The target is an HPr family phosphocarrier from Bacillota.

Target sequence: MIVRELEVLNELGFHSRVACRITRSAGEFQSSVHVKKNGQSFDLKNVTGVMMANAKHGDVVTVEIEGPDEEAAAAAMEKLFAEKFGER

Starting nanobody, numbered sequentially along the chain: EVQLVESGGGLVQPGGSLRLSCAASGRISSSYIFGWFRQAPGQEREFVALIRLRDGSTDYSDSAKGRFTISRDNAKNTVYLQMNSLKPEDTGVYFCAALDTEDPDKDYWGQGTQVTVSS

The two are predicted to dock like this:
Amino acid sequence: MIVRELEVLNELGFHSRVACRITRSAGEFQSSVHVKKNGQSFDLKNVTGVMMANAKHGDVVTVEIEGPDEEAAAAAMEKLFAEKFGER
Amino acid sequence: EVQLVESGGGLVQPGGSLRLSCAASGRISSSYIFGWFRQAPGQEREFVALIRLRDGSTDYSDSAKGRFTISRDNAKNTVYLQMNSLKPEDTGVYFCAALDTEDPDKDYWGQGTQVTVSS
Repeated sequence: MIVRELEVLNELGFHSRVACRITRSAGEFQSSVHVKKNGQSFDLKNVTGVMMANAKHGDVVTVEIEGPDEEAAAAAMEKLFAEKFGER
Repeated sequence: EVQLVESGGGLVQPGGSLRLSCAASGRISSSYIFGWFRQAPGQEREFVALIRLRDGSTDYSDSAKGRFTISRDNAKNTVYLQMNSLKPEDTGVYFCAALDTEDPDKDYWGQGTQVTVSS
């Protein structure tokens, strides 16, 4: 299992378009990808769950990745967060 | 299989209040989280509030904190959103959603109810 602390850098945080981009990226991997926030785990492969995570600009979220391709999945999540999900 | 029906939307003046209801039918277990979302014209759908059925705990967006309260009536399988101190920026379609935390591929959405806050 890989654990990463990732900062939400885009202005609007986890709204529906961001949720779609996250789920598309996470869905390319066999590994499970979850975000932990406020004692709740949300599956980053589910658009509704991503939005319910309620992550905002400036939040640091814990992303847990586990599976056969977990190293590639973690790298993809790090890049996606660092690129602000393609937003400002 | 869960069906969600929202009600309680309408036209209200700034500073006013509305109470939205989300009536759930079907089999609901304690593993579900219910949430409210909203979408204004030309905007992305955004989170407003959630309630976890397992322990009744809640979470709110920054814009909702202090003004909105999510609650439930266990006897009626109904989740509510009490919206106070409404502002024009709260205008939008409000959707109820349910997510099974034990099967996150099973999520359900209502058709939405319009809330309009007009000065």

All structures and outcomes here are computed predictions, not measurements.

## Mutant 1: D59L

The framework edit D59L is predicted to be strongly deleterious. In the starting design, the binder's D59 hydrogen-bonds to target N54. Leucine is similar in size, but its side chain cannot form that bond, which probably matters beside an asparagine. The mutant has no reliably modelled binding position, and the starting design remains the current lead.

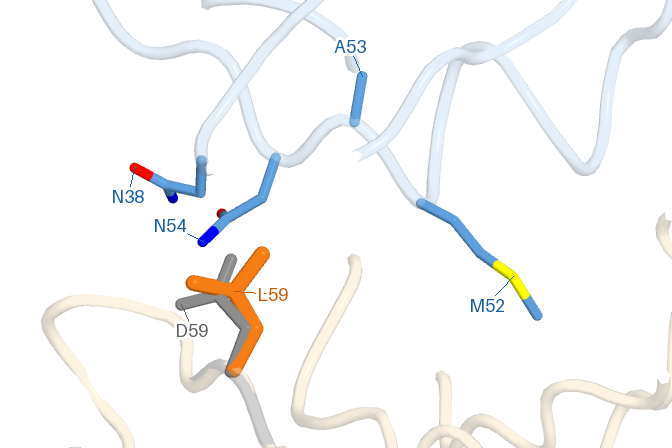
D59L overlaid on the earlier pose near target N38, M52, A53 and N54, with the old side chain gray, the new one orange and target residues blue. The close-ups each come from a single predicted structure, whose polar contacts are dashed; the text goes by what most predictions agree on, which may be fewer bonds.

## Mutant 2: P104S

P104S, in CDR3, is expected to enhance affinity. The binder's proline contributes a backbone hydrogen bond to target N46. Serine keeps that bond while also packing against target D43 and hydrogen-bonding to it. A small hydroxyl donor suits a carboxylate, which likely explains the gain. This mutant becomes the current lead, and P104S is carried forward.

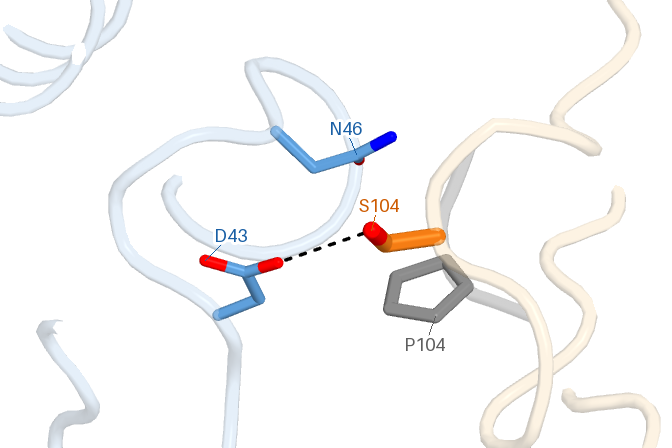
P104S with target D43 and N46.

## Mutant 3: K106Y

K106Y, also in CDR3, is expected to reduce affinity sharply. Neither lysine nor tyrosine makes a lasting target contact here. Elsewhere, binder T101 gains a hydrogen bond to target Q40, and binder D62 stops packing against target K56. These shifts do not clearly explain so large a loss. The current lead is unchanged.

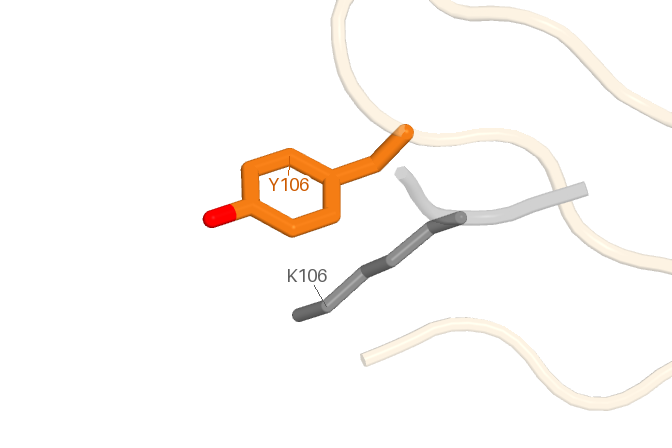
K106Y, with no target residue near enough to draw.

## Mutant 4: L99V+S104A

The CDR3 pair L99V+S104A is predicted to be highly deleterious. In the current lead, L99 rests against target M52 and S104 hydrogen-bonds to target D43. Valine has a shorter reach than leucine, and alanine lacks serine's hydroxyl, so either edit could weaken the interface. The mutant cannot be placed on the target with confidence, and neither edit is kept.

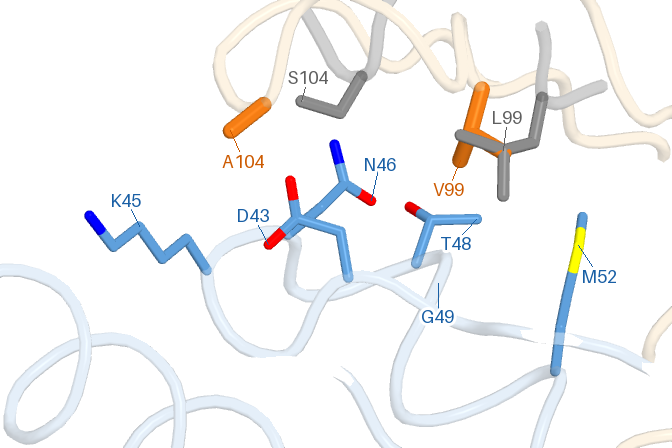
L99V+S104A with target D43, K45, N46, T48, G49 and M52.

## Mutant 5: L99R

With L99R, affinity is expected to fall steeply. The binder's leucine offers target M52 a compact nonpolar surface, a natural partner for methionine. Arginine brings a longer side chain and a charge that is costly to shield from water. That mismatch is a plausible cause, although no dependable complex emerges to show it. Leucine stays.

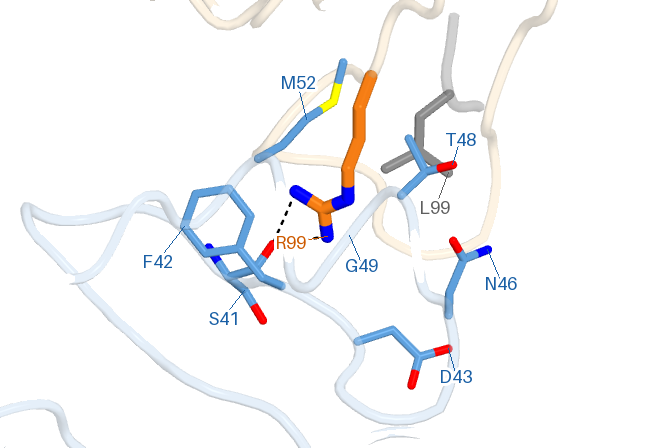
L99R among target residues including F42, D43, T48 and M52.

## Mutant 6: I33H+R52S

I33H+R52S, spanning CDR1 and CDR2, is predicted to be severely deleterious. The current lead's I33 lies against target Q40, F42 and M52, and its R52 also leans on Q40. Histidine puts a polar ring into a largely nonpolar contact, while serine may be too short to replace arginine. The mutant's placement is uncertain, and the two effects cannot be separated. Both edits are dropped.

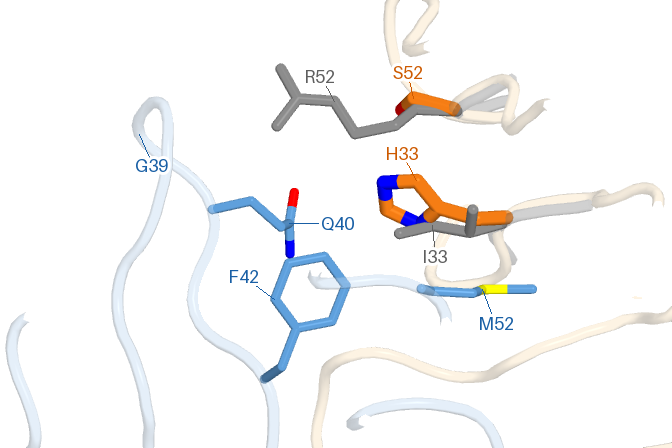
I33H+R52S superimposed on the earlier pose, with target G39, Q40, F42 and M52.

## Mutant 7: R52H+L99T

Together, R52H+L99T are expected to reduce affinity greatly. They alter the binder side chains that meet target Q40 and M52, respectively. Histidine has less reach than arginine, and threonine is shorter and more polar than leucine, so packing may suffer at both sites. No trustworthy binding geometry is available to check this, and the current lead stands.

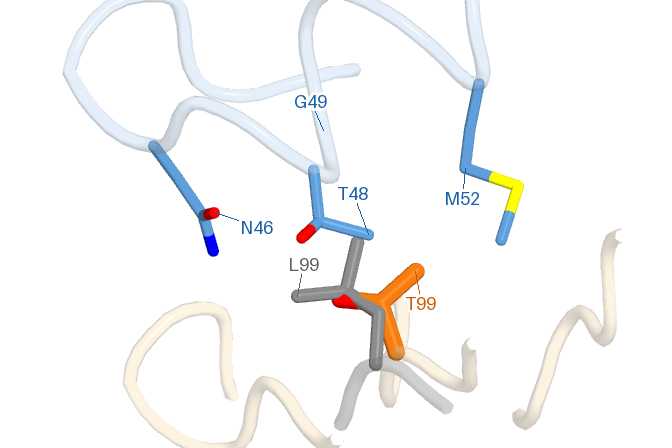
The L99T edit with target N46, T48, G49 and M52.

## Mutant 8: A97V+K106Y

A97V+K106Y, both in CDR3, is predicted to be strongly beneficial. The binder's A97 only grazes target T48 and M52; V97 just brushes T48, and Y106 has no persistent target contact. Elsewhere, binder F37 gains packing against target T48, binder E44 trades a hydrogen bond to target S16 for packing, and binder I33 loses its packing against target M52.

K106Y alone is predicted to be deleterious on the same background, so adding A97V makes the difference. The larger valine may settle neighbouring side chains, though the contacts explain little of the gain. Without a mutant carrying A97V alone, it is unclear whether tyrosine helps in the pair. Both edits join P104S in the current lead.

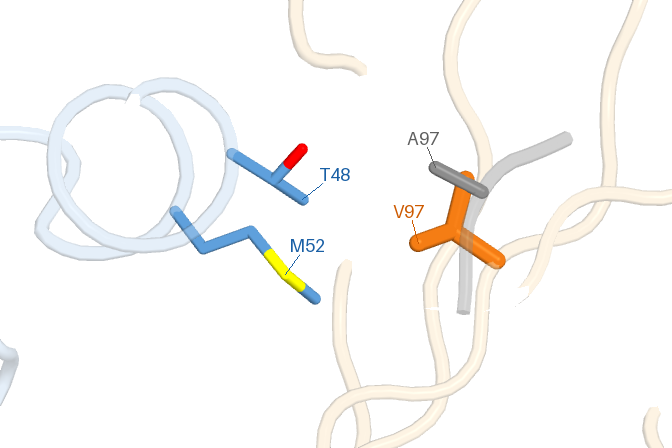
The A97V edit with target T48 and M52.

## Mutant 9: D59N+L99I

D59N+L99I is expected to cause a large drop in affinity. In the current lead, D59 forms a salt bridge with target K37, besides packing against and hydrogen-bonding to target N54. Asparagine preserves the shape but removes the charge. Isoleucine branches nearer the backbone than leucine and may fit target M52 less well. Either conservative edit could be responsible, as the modelled complex is unreliable. Neither is retained.

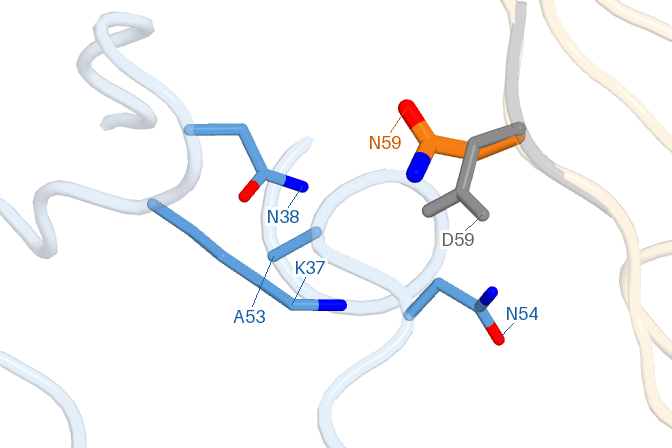
The D59N edit laid onto the earlier pose, with target K37, N38, A53 and N54.

## Mutant 10: L50V

The CDR2 edit L50V is predicted to be deleterious. Valine still packs against target M52, as leucine does. Binder I33 regains packing with target M52 but loses it with Q40, binder E44 recovers its hydrogen bond to target S16, and binder D107 loses its bond to target N46. The shorter side chain may let the interface shift into a less favorable fit. The current lead keeps L50.

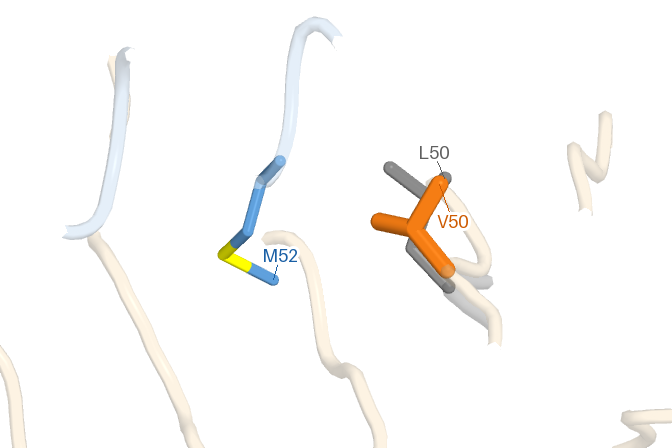
L50V beside target M52.

## Mutant 11: F34L+G35S

In CDR1, F34L+G35S is expected to reduce affinity substantially. Both original residues lie at the edge of contact with target M52. Serine keeps that faint touch and leucine does not, while binder I33 gains packing against the methionine. Binder D105 also comes close to target D43. Repulsion between these carboxylates could contribute, as could altered packing inside the nanobody, but neither edit can be singled out. Both are discarded.

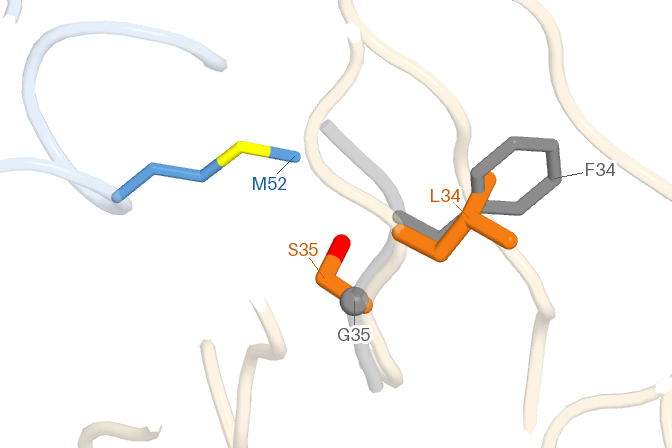
F34L+G35S beside target M52.

## Mutant 12: R52K+D59Y

For R52K+D59Y, the predicted effect is strongly deleterious. Lysine retains the positive charge of binder R52 but may pack differently against target Q40. Tyrosine puts a bulky neutral ring in place of the carboxylate that engages target K37 and N54. The mutant finds no convincing binding position. This fits a need for aspartate without isolating it, and the current lead is retained.

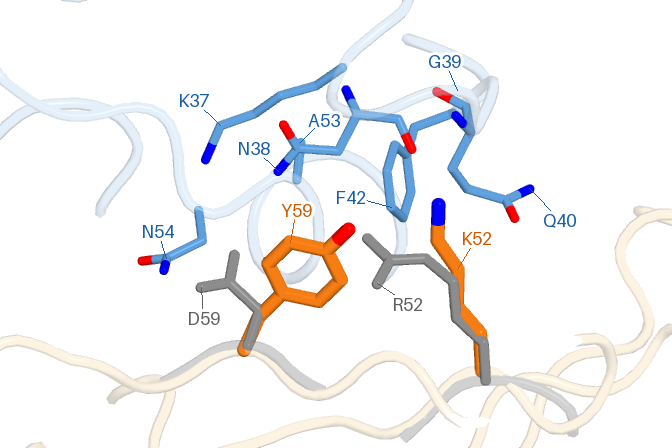
R52K+D59Y overlaid on the earlier pose, with target residues including K37, Q40, F42 and N54.

## Mutant 13: D107R

D107R, in CDR3, is expected to reduce affinity by a wide margin. The binder's aspartate hydrogen-bonds to target N46 and T48 and packs against the latter. Arginine reverses the charge and replaces a short hydrogen-bond acceptor with a long donor, which probably cannot reproduce this arrangement. Its own contacts cannot be assigned with confidence. D107 stays.

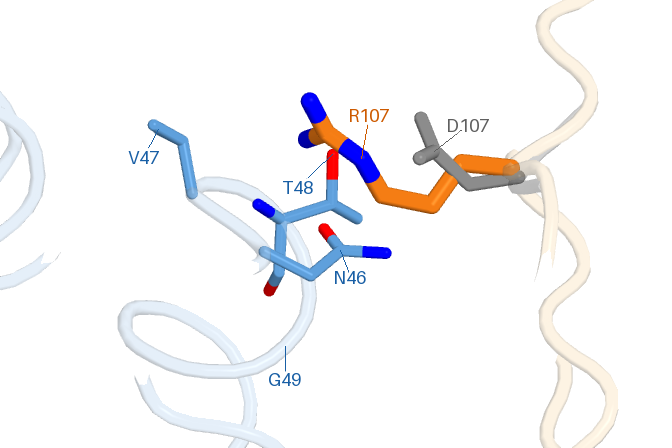
D107R superimposed on the earlier pose, with target N46, V47, T48 and G49.

## Mutant 14: D59T+S104H

The combination D59T+S104H is predicted to be highly deleterious. Threonine cannot maintain the salt bridge to target K37. Histidine can donate a hydrogen bond, but it may be too large for the space serine occupies beside target D43. With the binding geometry unresolved, the share of each edit is unknown, and neither goes forward.

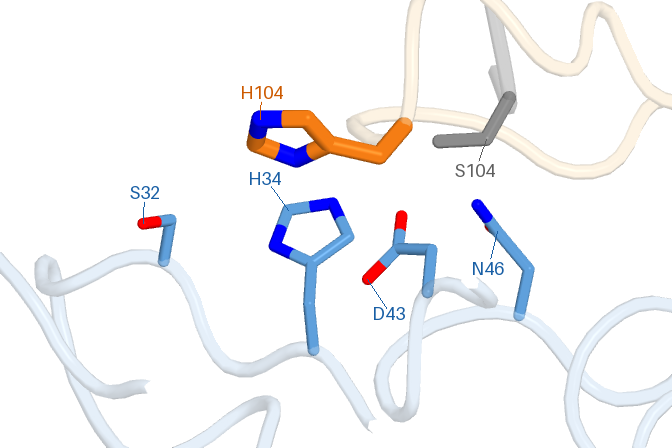
The S104H edit with target S32, H34, D43 and N46.

## Mutant 15: L50E

L50E is expected to reduce affinity drastically. It replaces a nonpolar partner of target M52 with a carboxylate, and no reliable complex is predicted. Burying a charge against methionine is probably costly, which would explain why glutamate fares worse than valine, which preserves a hydrophobic contact. The edit is left behind.

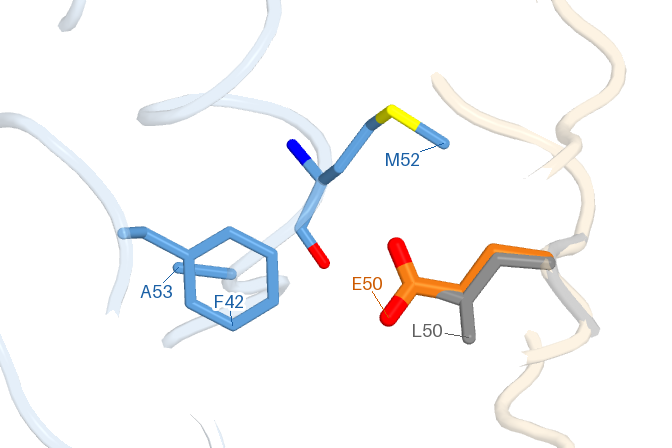
L50E laid onto the earlier pose, with target F42, M52 and A53.

## Mutant 16: L99Y

L99Y is predicted to be strongly deleterious. Where the binder's leucine packs against target M52, tyrosine also reaches target F42, T48 and G49 and hydrogen-bonds to the backbone of D43. These added contacts do not explain the loss. The ring may crowd the site, or its hydroxyl may give up more favorable interactions with water. More contact need not mean a better fit, and the current lead keeps leucine.

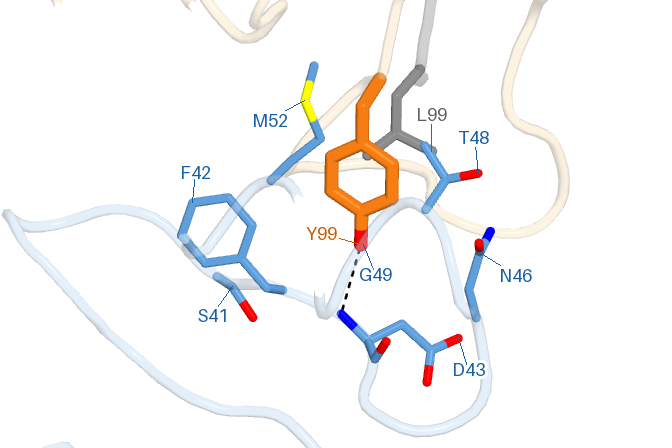
L99Y among target residues including F42, D43, T48, G49 and M52.

## The resulting design

The best design overall is mutant 8, which carries A97V+P104S+K106Y. Together these edits are expected to enhance affinity greatly over the starting nanobody, and the interface is modelled with confidence.

Final sequence: EVQLVESGGGLVQPGGSLRLSCAASGRISSSYIFGWFRQAPGQEREFVALIRLRDGSTDYSDSAKGRFTISRDNAKNTVYLQMNSLKPEDTGVYFCVALDTEDSDYDYWGQGTQVTVSS

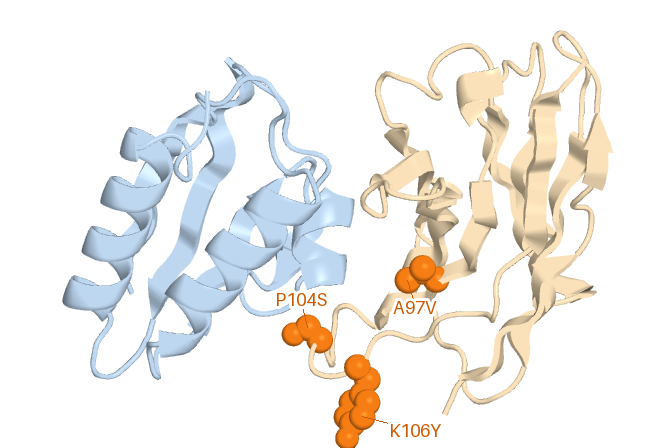
The whole final complex, with the target pale blue, the binder pale orange and side chains that differ from the start as orange spheres.

## What this target wants from a binder

The predictions favor a closely fitted hydrophobic surface around target M52, supplied by binder F37, F47, L50 and L99. Beside it, binder F37 and W109 cover target T48, I33 meets target Q40 and F42, and R52 also rests on Q40. Leucine is preferred over every alternative tried at binder positions 50 and 99, although the valine, threonine and isoleucine edits at 99 occur only in pairs. Binder V97 is favored in the company of Y106, despite little direct contact.

Around this center, the predictions favor short polar side chains on the binder: aspartate at 59 for target K37 and N54, serine at 104 for target D43, and aspartate at 107 for target N46 and T48. Framework residues E44 and D62 add modelled salt bridges to target R17 and K56, respectively, though no mutant tests them.

The predictions argue against charges next to target M52, a shorter side chain at binder position 50, tyrosine at 99, and K106Y without A97V. They also favor leaving the binder's D59 and D107 in place.